The target was a DUF5615 family PIN-like protein from uncultured Jannaschia sp.

Target sequence: MKLLFDQNLGHRLPLRLADLFPGSTQVRLIDLDRAPDTDIWENAAQEGFAIATRDVDLAEIATLRGAPPLVVWLRGGNSSTAAVEAALRARYVDIVAAEESGAACVEVWW

Starting minibinder sequence: QPLLLDVSDELEPGAVYAIIYDANGNIIGIYPTLPQPEPGETEEEQRRRLRRRFRRFLRRLRRRLRRRQ

In silico complex, binder last:
Amino acid sequence: MKLLFDQNLGHRLPLRLADLFPGSTQVRLIDLDRAPDTDIWENAAQEGFAIATRDVDLAEIATLRGAPPLVVWLRGGNSSTAAVEAALRARYVDIVAAEESGAACVEVWW
Amino acid sequence: QPLLLDVSDELEPGAVYAIIYDANGNIIGIYPTLPQPEPGETEEEQRRRLRRRFRRFLRRLRRRLRRRQ
């Protein structure tokens, strides 16, 4: 499974997580950093990404439209690149299982 | 953050939790599975108790988000 990280998450996350989430990228790297949430959603569905975001609006779209794409909604107080990486690693098995089951959203908090 | 404070009082400090939602916003999983049940509480009763707390949080969130649309 590959992740599309929103612009508010560290641009190094795709590389740091390439062992678990190969082929991941960030919205700035594909020129979507100023795109509306619906365009990000549609691109992720079209290109086979799950979306990793801190944005409640993308989580809302997930619970209204359903998967694909899965939205991984990150709710940690510590939003450093290291903390986000650690949170995604800690719940990796559960996130993958959620995508395979056709879940709409995974809310991750720490 | 009143809702998160209520949850954090019963959940392991510093742990990473995942809450899994279906397309209708229903909670279909909570991970990791929580510590031992309360005395006399089955695992299913514990999951139901915690899902009720998260469901209330989600209803408040969904109501707020609908008003923005």
């Amino acid at each position: 499974m590959k992740l599309l990280f929103d612009q508010n998450l560290g641009h190094r996350l795709p590389l740091r997580l390439a062992d678990l989430f190969p082929g991941s990228t960030q919205v700035r790297l594909i020129d979507l950093d100023r795109a509306p949430d619906t365009d990000i959603w549609e691109n992720a569905a079209q290109e086979g990404f799950a979306i990793a975001t801190r944005d409640v609006d993308l989580a809302e779209i997930a619970t209204l439209r359903g998967a694909p794409p899965l939205v991984v909604w990150l709710r940690g107080g510590n939003s450093s690149t290291a903390a986000v990486e650690a949170a995604l690693r800690a719940r990796y098995v559960d996130i993958v299982a959620a995508e395979e089951s056709g879940a709409a959203c995974v809310e991750v908090w720490w | 953050q009143p809702l998160l404070l209520d949850v954090s009082d019963e959940l392991e400090p510093g742990a990473v939790y995942a809450i899994i939602y279906d397309a209708n916003g229903n909670i279909i999983g909570i991970y990791p599975t929580l510590p031992q049940p309360e005395p006399g509480e089955t695992e299913e009763e514990q999951r139901r108790r915690l899902r009720r707390r998260f469901r209330r949080f989600l209803r408040r969130l969904r109501r707020r988000l609908r008003r923005r649309q």

Nothing here was measured in a lab: every structure and every outcome is a computational prediction.

## Step 1: position 31

With Y to V at position 31, the binder ended up with far worse predicted binding. Y31, on the binder's second strand, had rested against the target's D94, whereas the variant could not be placed on the target with confidence. A purely nonpolar side chain may have been a poor neighbor for that carboxylate. The starting design remained the baseline.

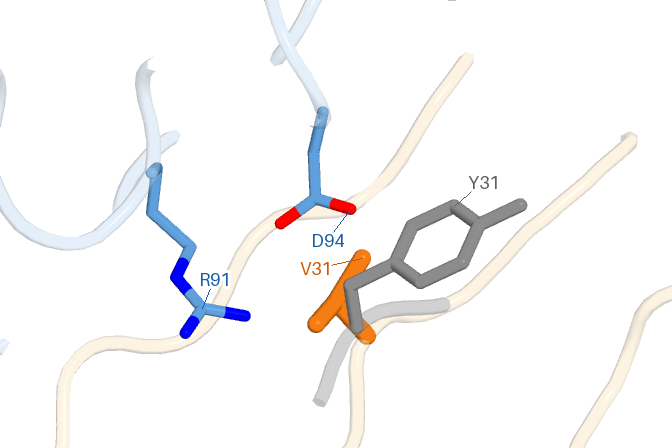
Y to V at position 31 near target R91 and D94, with the old side chain gray, the new one orange and target residues blue. In every panel, a dashed line is a polar contact in that particular model; the discussion ignores those that don't recur across predictions.

## Step 2: position 69

For Q to R at position 69, the predicted effect on binding was neutral. The binder's last residue had only grazed target L64, and arginine found no lasting partner, so little seemed to be at stake. It was not kept.

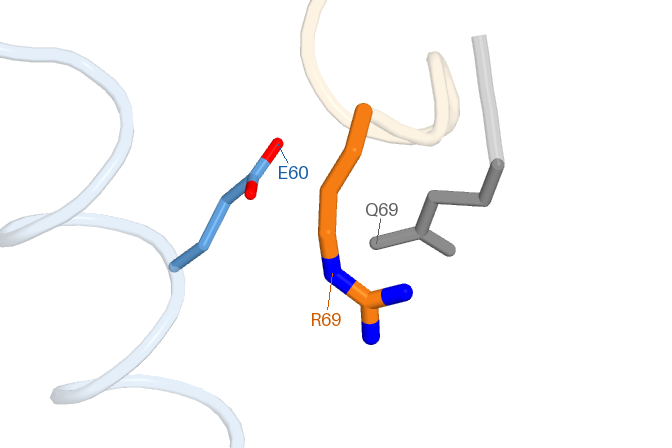
Q to R at position 69 with target E60, the old binder overlaid on the new pose.

## Step 3: position 31

Carrying Y to I at position 31, the binder was predicted to attach less firmly. Again, tyrosine's contact with target D94 gave way to an uncertain pose. Like valine, isoleucine cannot hydrogen bond through its side chain, a plausible shared drawback. The baseline stood.

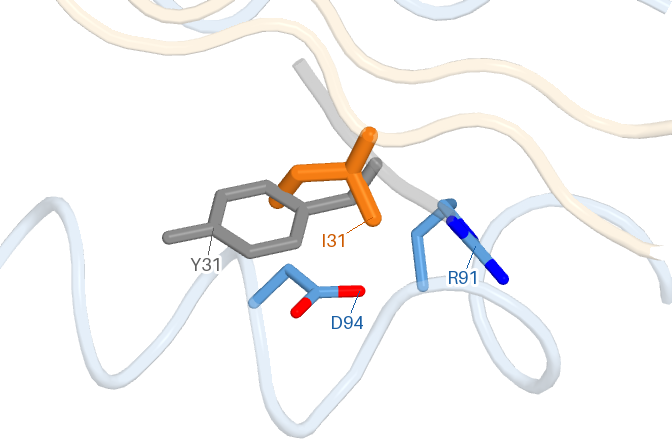
Y to I at position 31 beside target R91 and D94.

## Step 4: positions 7 and 32

The variant with V to L at position 7 and P to M at position 32 showed a gain in predicted binding. In the binder's N-terminal loop, V7 had lacked a steady contact, but the longer leucine reached target W109, a good hydrophobic partner. On the second strand, M32 only brushed target R91, where proline had packed.

Elsewhere, binder Y17 lost its packing against W109, while binder L3 settled against target E60 and W73 and hydrogen bonded to R75 through the backbone. Better anchoring of the loop may explain the gain, though neither substitution was tested alone. Both entered the baseline.

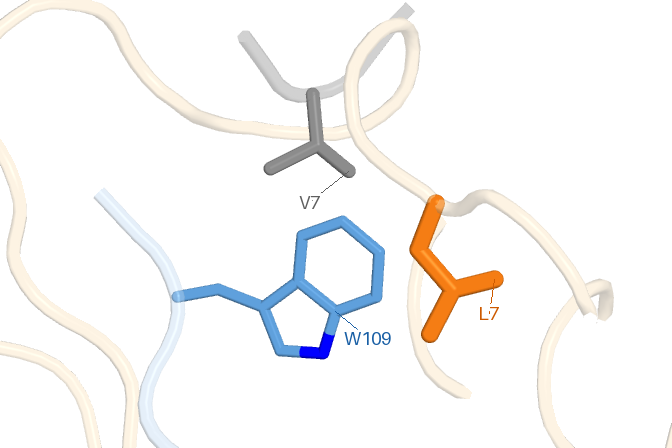
V to L at position 7 with target W109, the old binder overlaid on the new pose.

## Step 5: position 31

The outcome of Y to S at position 31 was a predicted improvement in target engagement. Where tyrosine had leaned on target D94, serine hydrogen bonded to both D94 and R91. Binder T33 traded its hydrogen bond to R91 for packing, and binder I20 lost contact with target A98. A small hydroxyl group apparently suited this charged patch, offering what valine and isoleucine could not. S31 was carried forward.

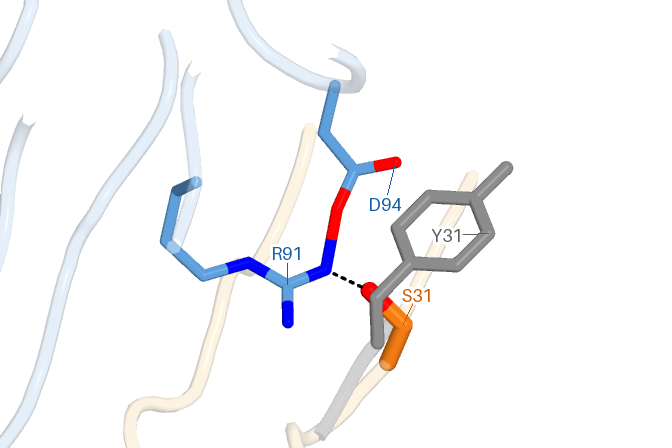
Y to S at position 31 next to target R91 and D94.

## Step 6: positions 3 and 19

Against the baseline, L to M at position 3 with I to Y at position 19 likely lost on binding, and by a wide predicted margin. Binder L3 had contacted target V56, E60, W73 and R75, while I19, on the first strand, had packed against target E107 and paired with its backbone. The variant had no reliable pose. A more flexible loop residue or a bulkier strand residue could have been responsible, and both were dropped.

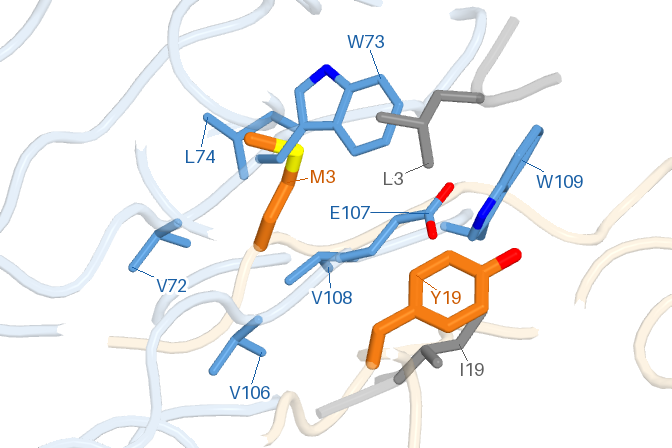
L to M at position 3 and I to Y at position 19, overlaid on the earlier pose near target W73, E107 and W109.

## Step 7: positions 33 and 36

With T to S at position 33 and Q to E at position 36, predicted binding ended up about as before. Lacking threonine's methyl group, binder S33 only skimmed target R91, and binder V16 lost its backbone hydrogen bond to that residue. Loop position 36 had no steady contact either way. The lost contacts seemed dispensable, but neither substitution was kept.

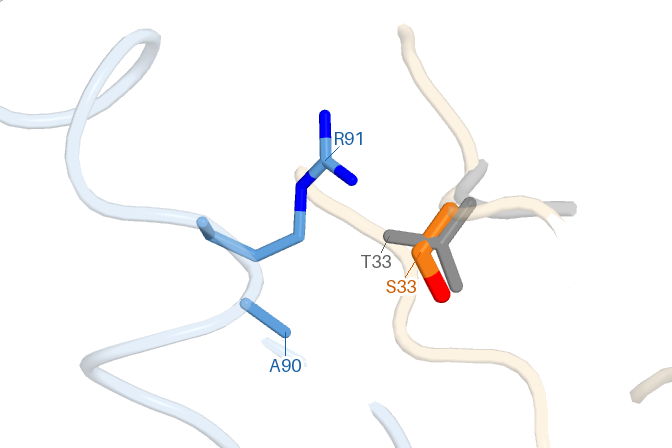
T to S at position 33 beside target A90 and R91.

## Step 8: positions 5 and 11

For L to F at both positions 5 and 11, the predicted effect was strongly unfavorable. Binder position 5 still just grazed target R75 and W109, and position 11 still packed against W109 and W110. However, binder L3 lost its contacts with target V56, E60 and R75. The added rings may have unsettled the N-terminal loop, and the pair was discarded.

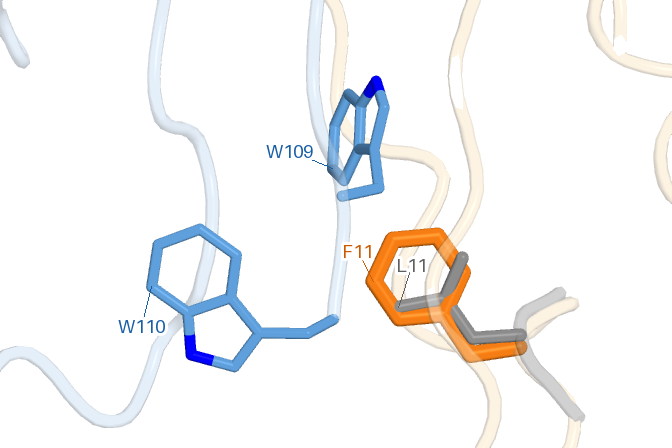
L to F at position 11 with target W109 and W110.

## Step 9: position 15

Carrying A to M at position 15, the binder was expected to hold on less firmly. This first-strand residue made only glancing contact with target W109 and W110 in either form. Binder V16 lost its backbone hydrogen bond to target R91, and binder T33 switched from packing against R91 to hydrogen bonding with it. These shifts did not clearly explain the loss. A15 stayed.

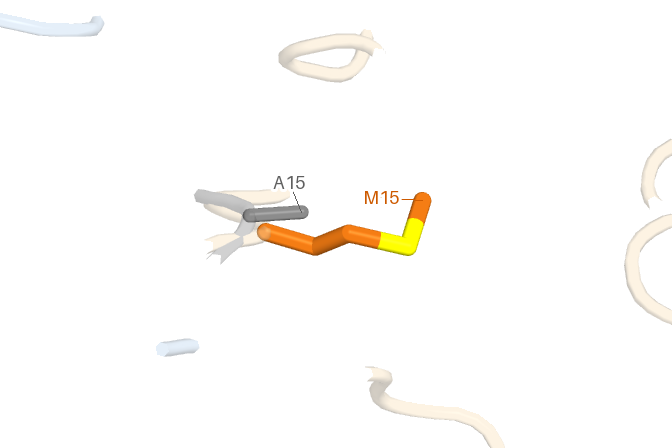
A to M at position 15, with no target residue close enough to draw.

## Step 10: positions 24 and 25

The variant with N to Y at position 24 and G to R at position 25 matched the baseline in predicted binding. Both loop positions had brushed target T63. Y24 did no more, but R25 hydrogen bonded to T63 and lay against target T63 and L64, while binder I20 regained target A98. The extra contacts brought no evident benefit, and the baseline was unchanged.

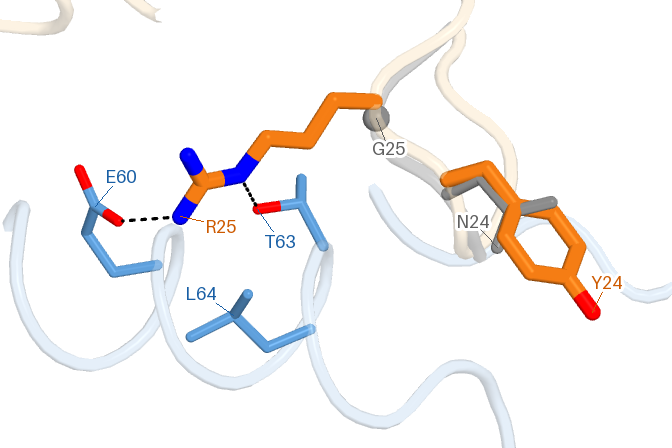
N to Y at position 24 and G to R at position 25 near target E60, T63 and L64.

## Step 11: position 29

The outcome of G to S at position 29 was an improvement in predicted binding. Neither residue contacted the target steadily, though binder I20 recovered its packing against target A98. Glycine generally favors strands poorly, so serine may have helped indirectly by steadying the binder's second strand. S29 joined the baseline.

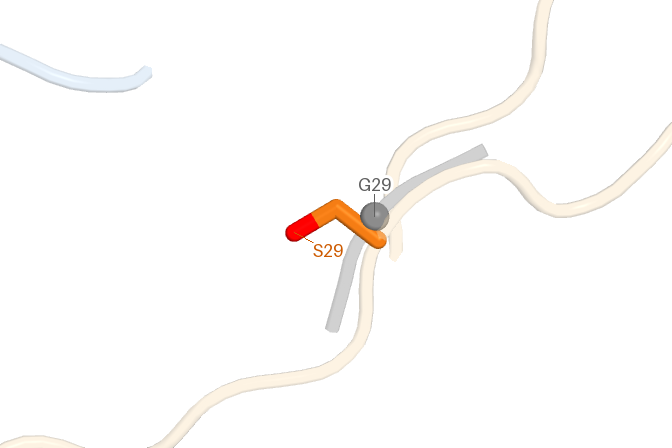
G to S at position 29, with no target residue within drawing range.

## Step 12: position 18

Against the baseline, A to S at position 18 likely lost on predicted binding. This first-strand residue kept its packing against target R91 and added hydrogen bonds to R91 and D94. Binder S31 also picked up a bond to D94, and binder V16 gained target W110 but lost its backbone bond to R91. The new bonds may not have repaid the cost of taking a hydroxyl out of water. A18 was retained.

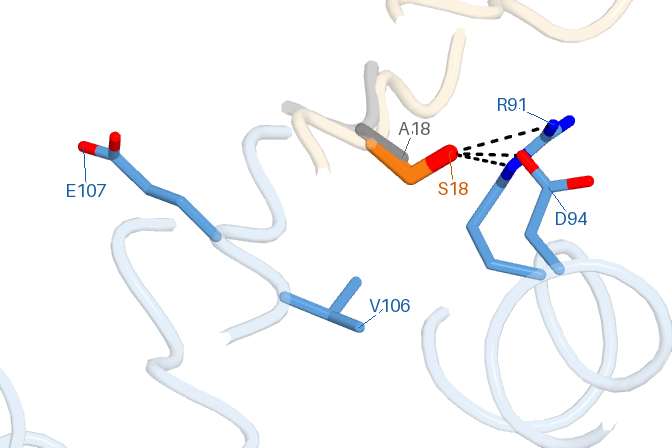
A to S at position 18 among target R91, D94, V106 and E107.

## Step 13: position 35

With P to L at position 35, the binder ended up with worse predicted binding. The loop proline had no steady contact, and leucine merely brushed target A86 and A90. Elsewhere, binder L3, L5 and Y17 gained contacts with target T63, R75 and W109, respectively, and binder R64 no longer sat near the like-charged R75. Binder L4 lost target V56, and V16 lost its backbone bond to target R91. This mixed picture left the result unexplained, and the baseline stood.

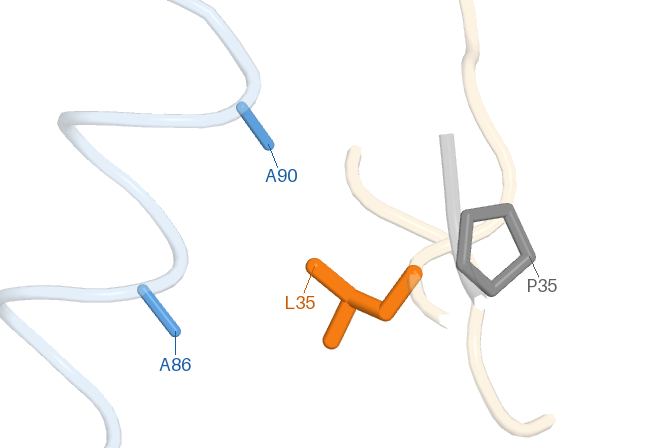
P to L at position 35 with target A86 and A90, the old binder overlaid on the new pose.

## Step 14: positions 11 and 35

For L to I at position 11 together with P to L at position 35, the predicted effect was favorable. Binder I11 packed against target W109 and W110, as leucine had, and L35 again only brushed A86 and A90. The losses and the relieved repulsion from step 13 recurred, as did the bond from binder L5 to R75. Binder L3 now reached target A59, and V16 reached W110.

Since L35 alone had fared worse, I11 made the difference in this pairing, perhaps because its branching fitted the tryptophans better. Both were carried forward.

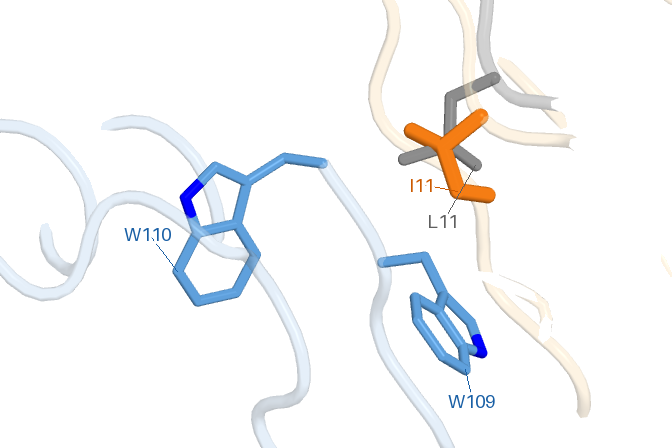
L to I at position 11 against target W109 and W110.

## Step 15: position 5

Carrying L to F at position 5, this time alone, the binder was predicted to attach less firmly. The backbone hydrogen bond to target R75 survived and the ring found no new partner, so the contacts offered no explanation. L5 stayed.

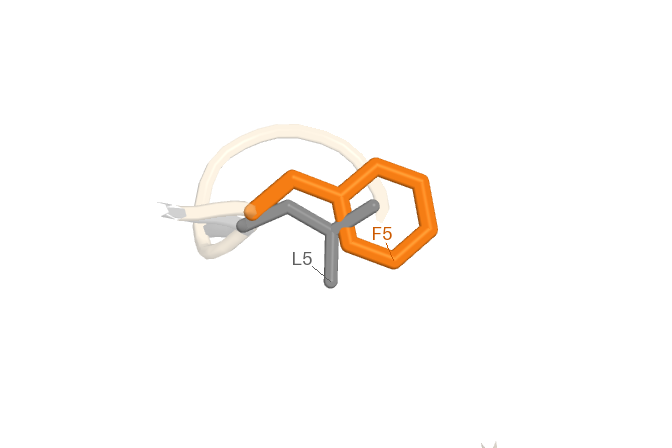
L to F at position 5, with no target residue near enough to show.

## Step 16: positions 6 and 21

The variant with D to A at position 6 and Y to V at position 21 showed a loss in predicted binding. The binder's loop residue D6 had grazed target R75 and W109, whereas alanine had no steady contact. On the first strand, V21 kept the backbone bonds to target A104 and C105 and the packing against C105, but lost tyrosine's packing and hydrogen bond with E107. Binder L3 also let go of target A59, E60 and W73. Either substitution could have mattered, and neither was kept.

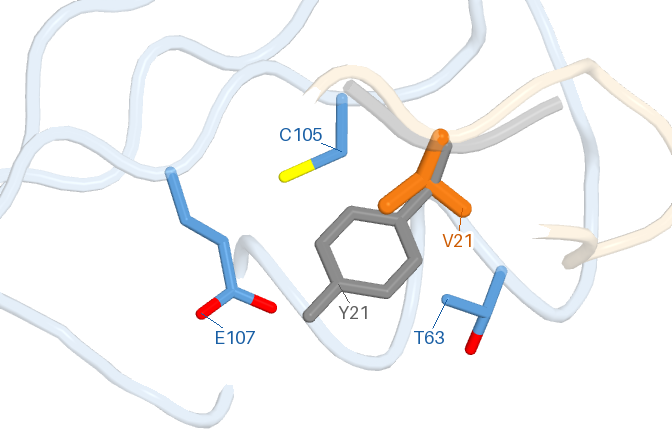
Y to V at position 21 near target T63, C105 and E107.

## Step 17: position 18

The outcome of A to S at position 18, on the updated baseline, was essentially no change in predicted binding. Serine again added hydrogen bonds to target R91 and D94 while still packing against R91, but binder S31 lost its bond to R91. As in step 12, another hydroxyl here seemed to offer no net benefit, so A18 remained.

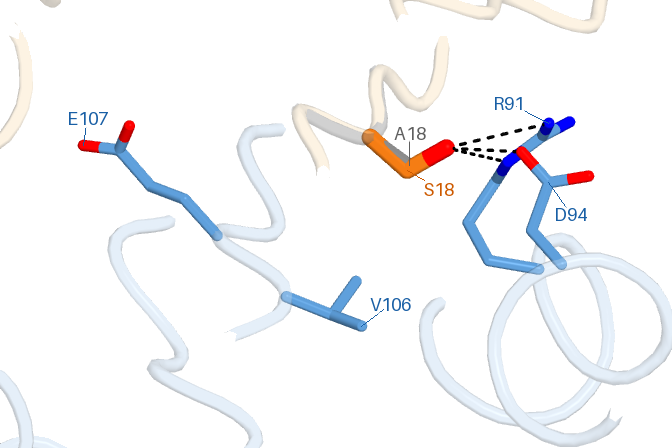
A to S at position 18 with target R91, D94, V106 and E107.

## Step 18: positions 4 and 53

Against the baseline, L to F at position 4 with R to V at position 53 likely won on predicted binding. Binder L4 had packed only against target E60, while F4 covered A59, E60 and W73, taking over from binder L3. An aromatic ring plausibly suited the surface beside W73. Position 53, in the binder's helix, had no steady target contact before or after, though an indirect contribution could not be excluded. Both were kept.

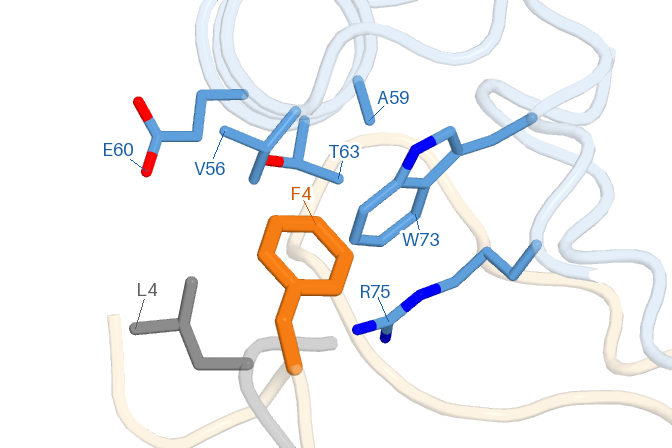
L to F at position 4 among target V56, A59, E60, T63, W73 and R75.

## The final design and what the target wanted

Step 18 gave the best design overall, with a confidently modelled interface and far better predicted binding than the start. It carried F4, L7, I11, S29, S31, M32, L35 and V53.

Final sequence: QPLFLDLSDEIEPGAVYAIIYDANGNIISISMTLLQPEPGETEEEQRRRLRRVFRRFLRRLRRRLRRRQ

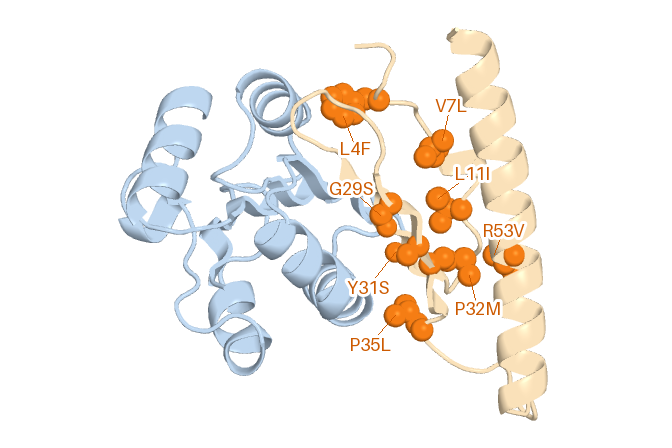
The final complex, with the target pale blue, the binder pale orange and side chains that differ from the start as orange spheres.

The predictions favored an interface built on strand pairing, with the backbones of binder Y17, I19 and Y21 bonded to target W109, E107 and A104/C105. Nonpolar side chains supported it: binder V16 against target A87, A90, R91 and W110, A18 against R91, and I20 against A98 and V106. Binder Y21 had the length and hydroxyl to engage target E107.

In the binder's N-terminal loop, the preferred designs had aliphatic L7 and I11 against target W109, with I11 also on W110, and aromatic F4 beside target W73. The charged target pair R91 and D94 was best served by a small hydrogen-bonding residue at binder position 31, and serine was preferred over glycine at 29.

The predictions argued against valine or isoleucine at binder position 31, phenylalanine at 5, methionine at 15, and leucine at 35 without I11. M3 with Y19, F5 with F11, and A6 with V21 were disfavored as pairs. Extra hydrogen bonds from positions 18 and 25 brought no predicted gain.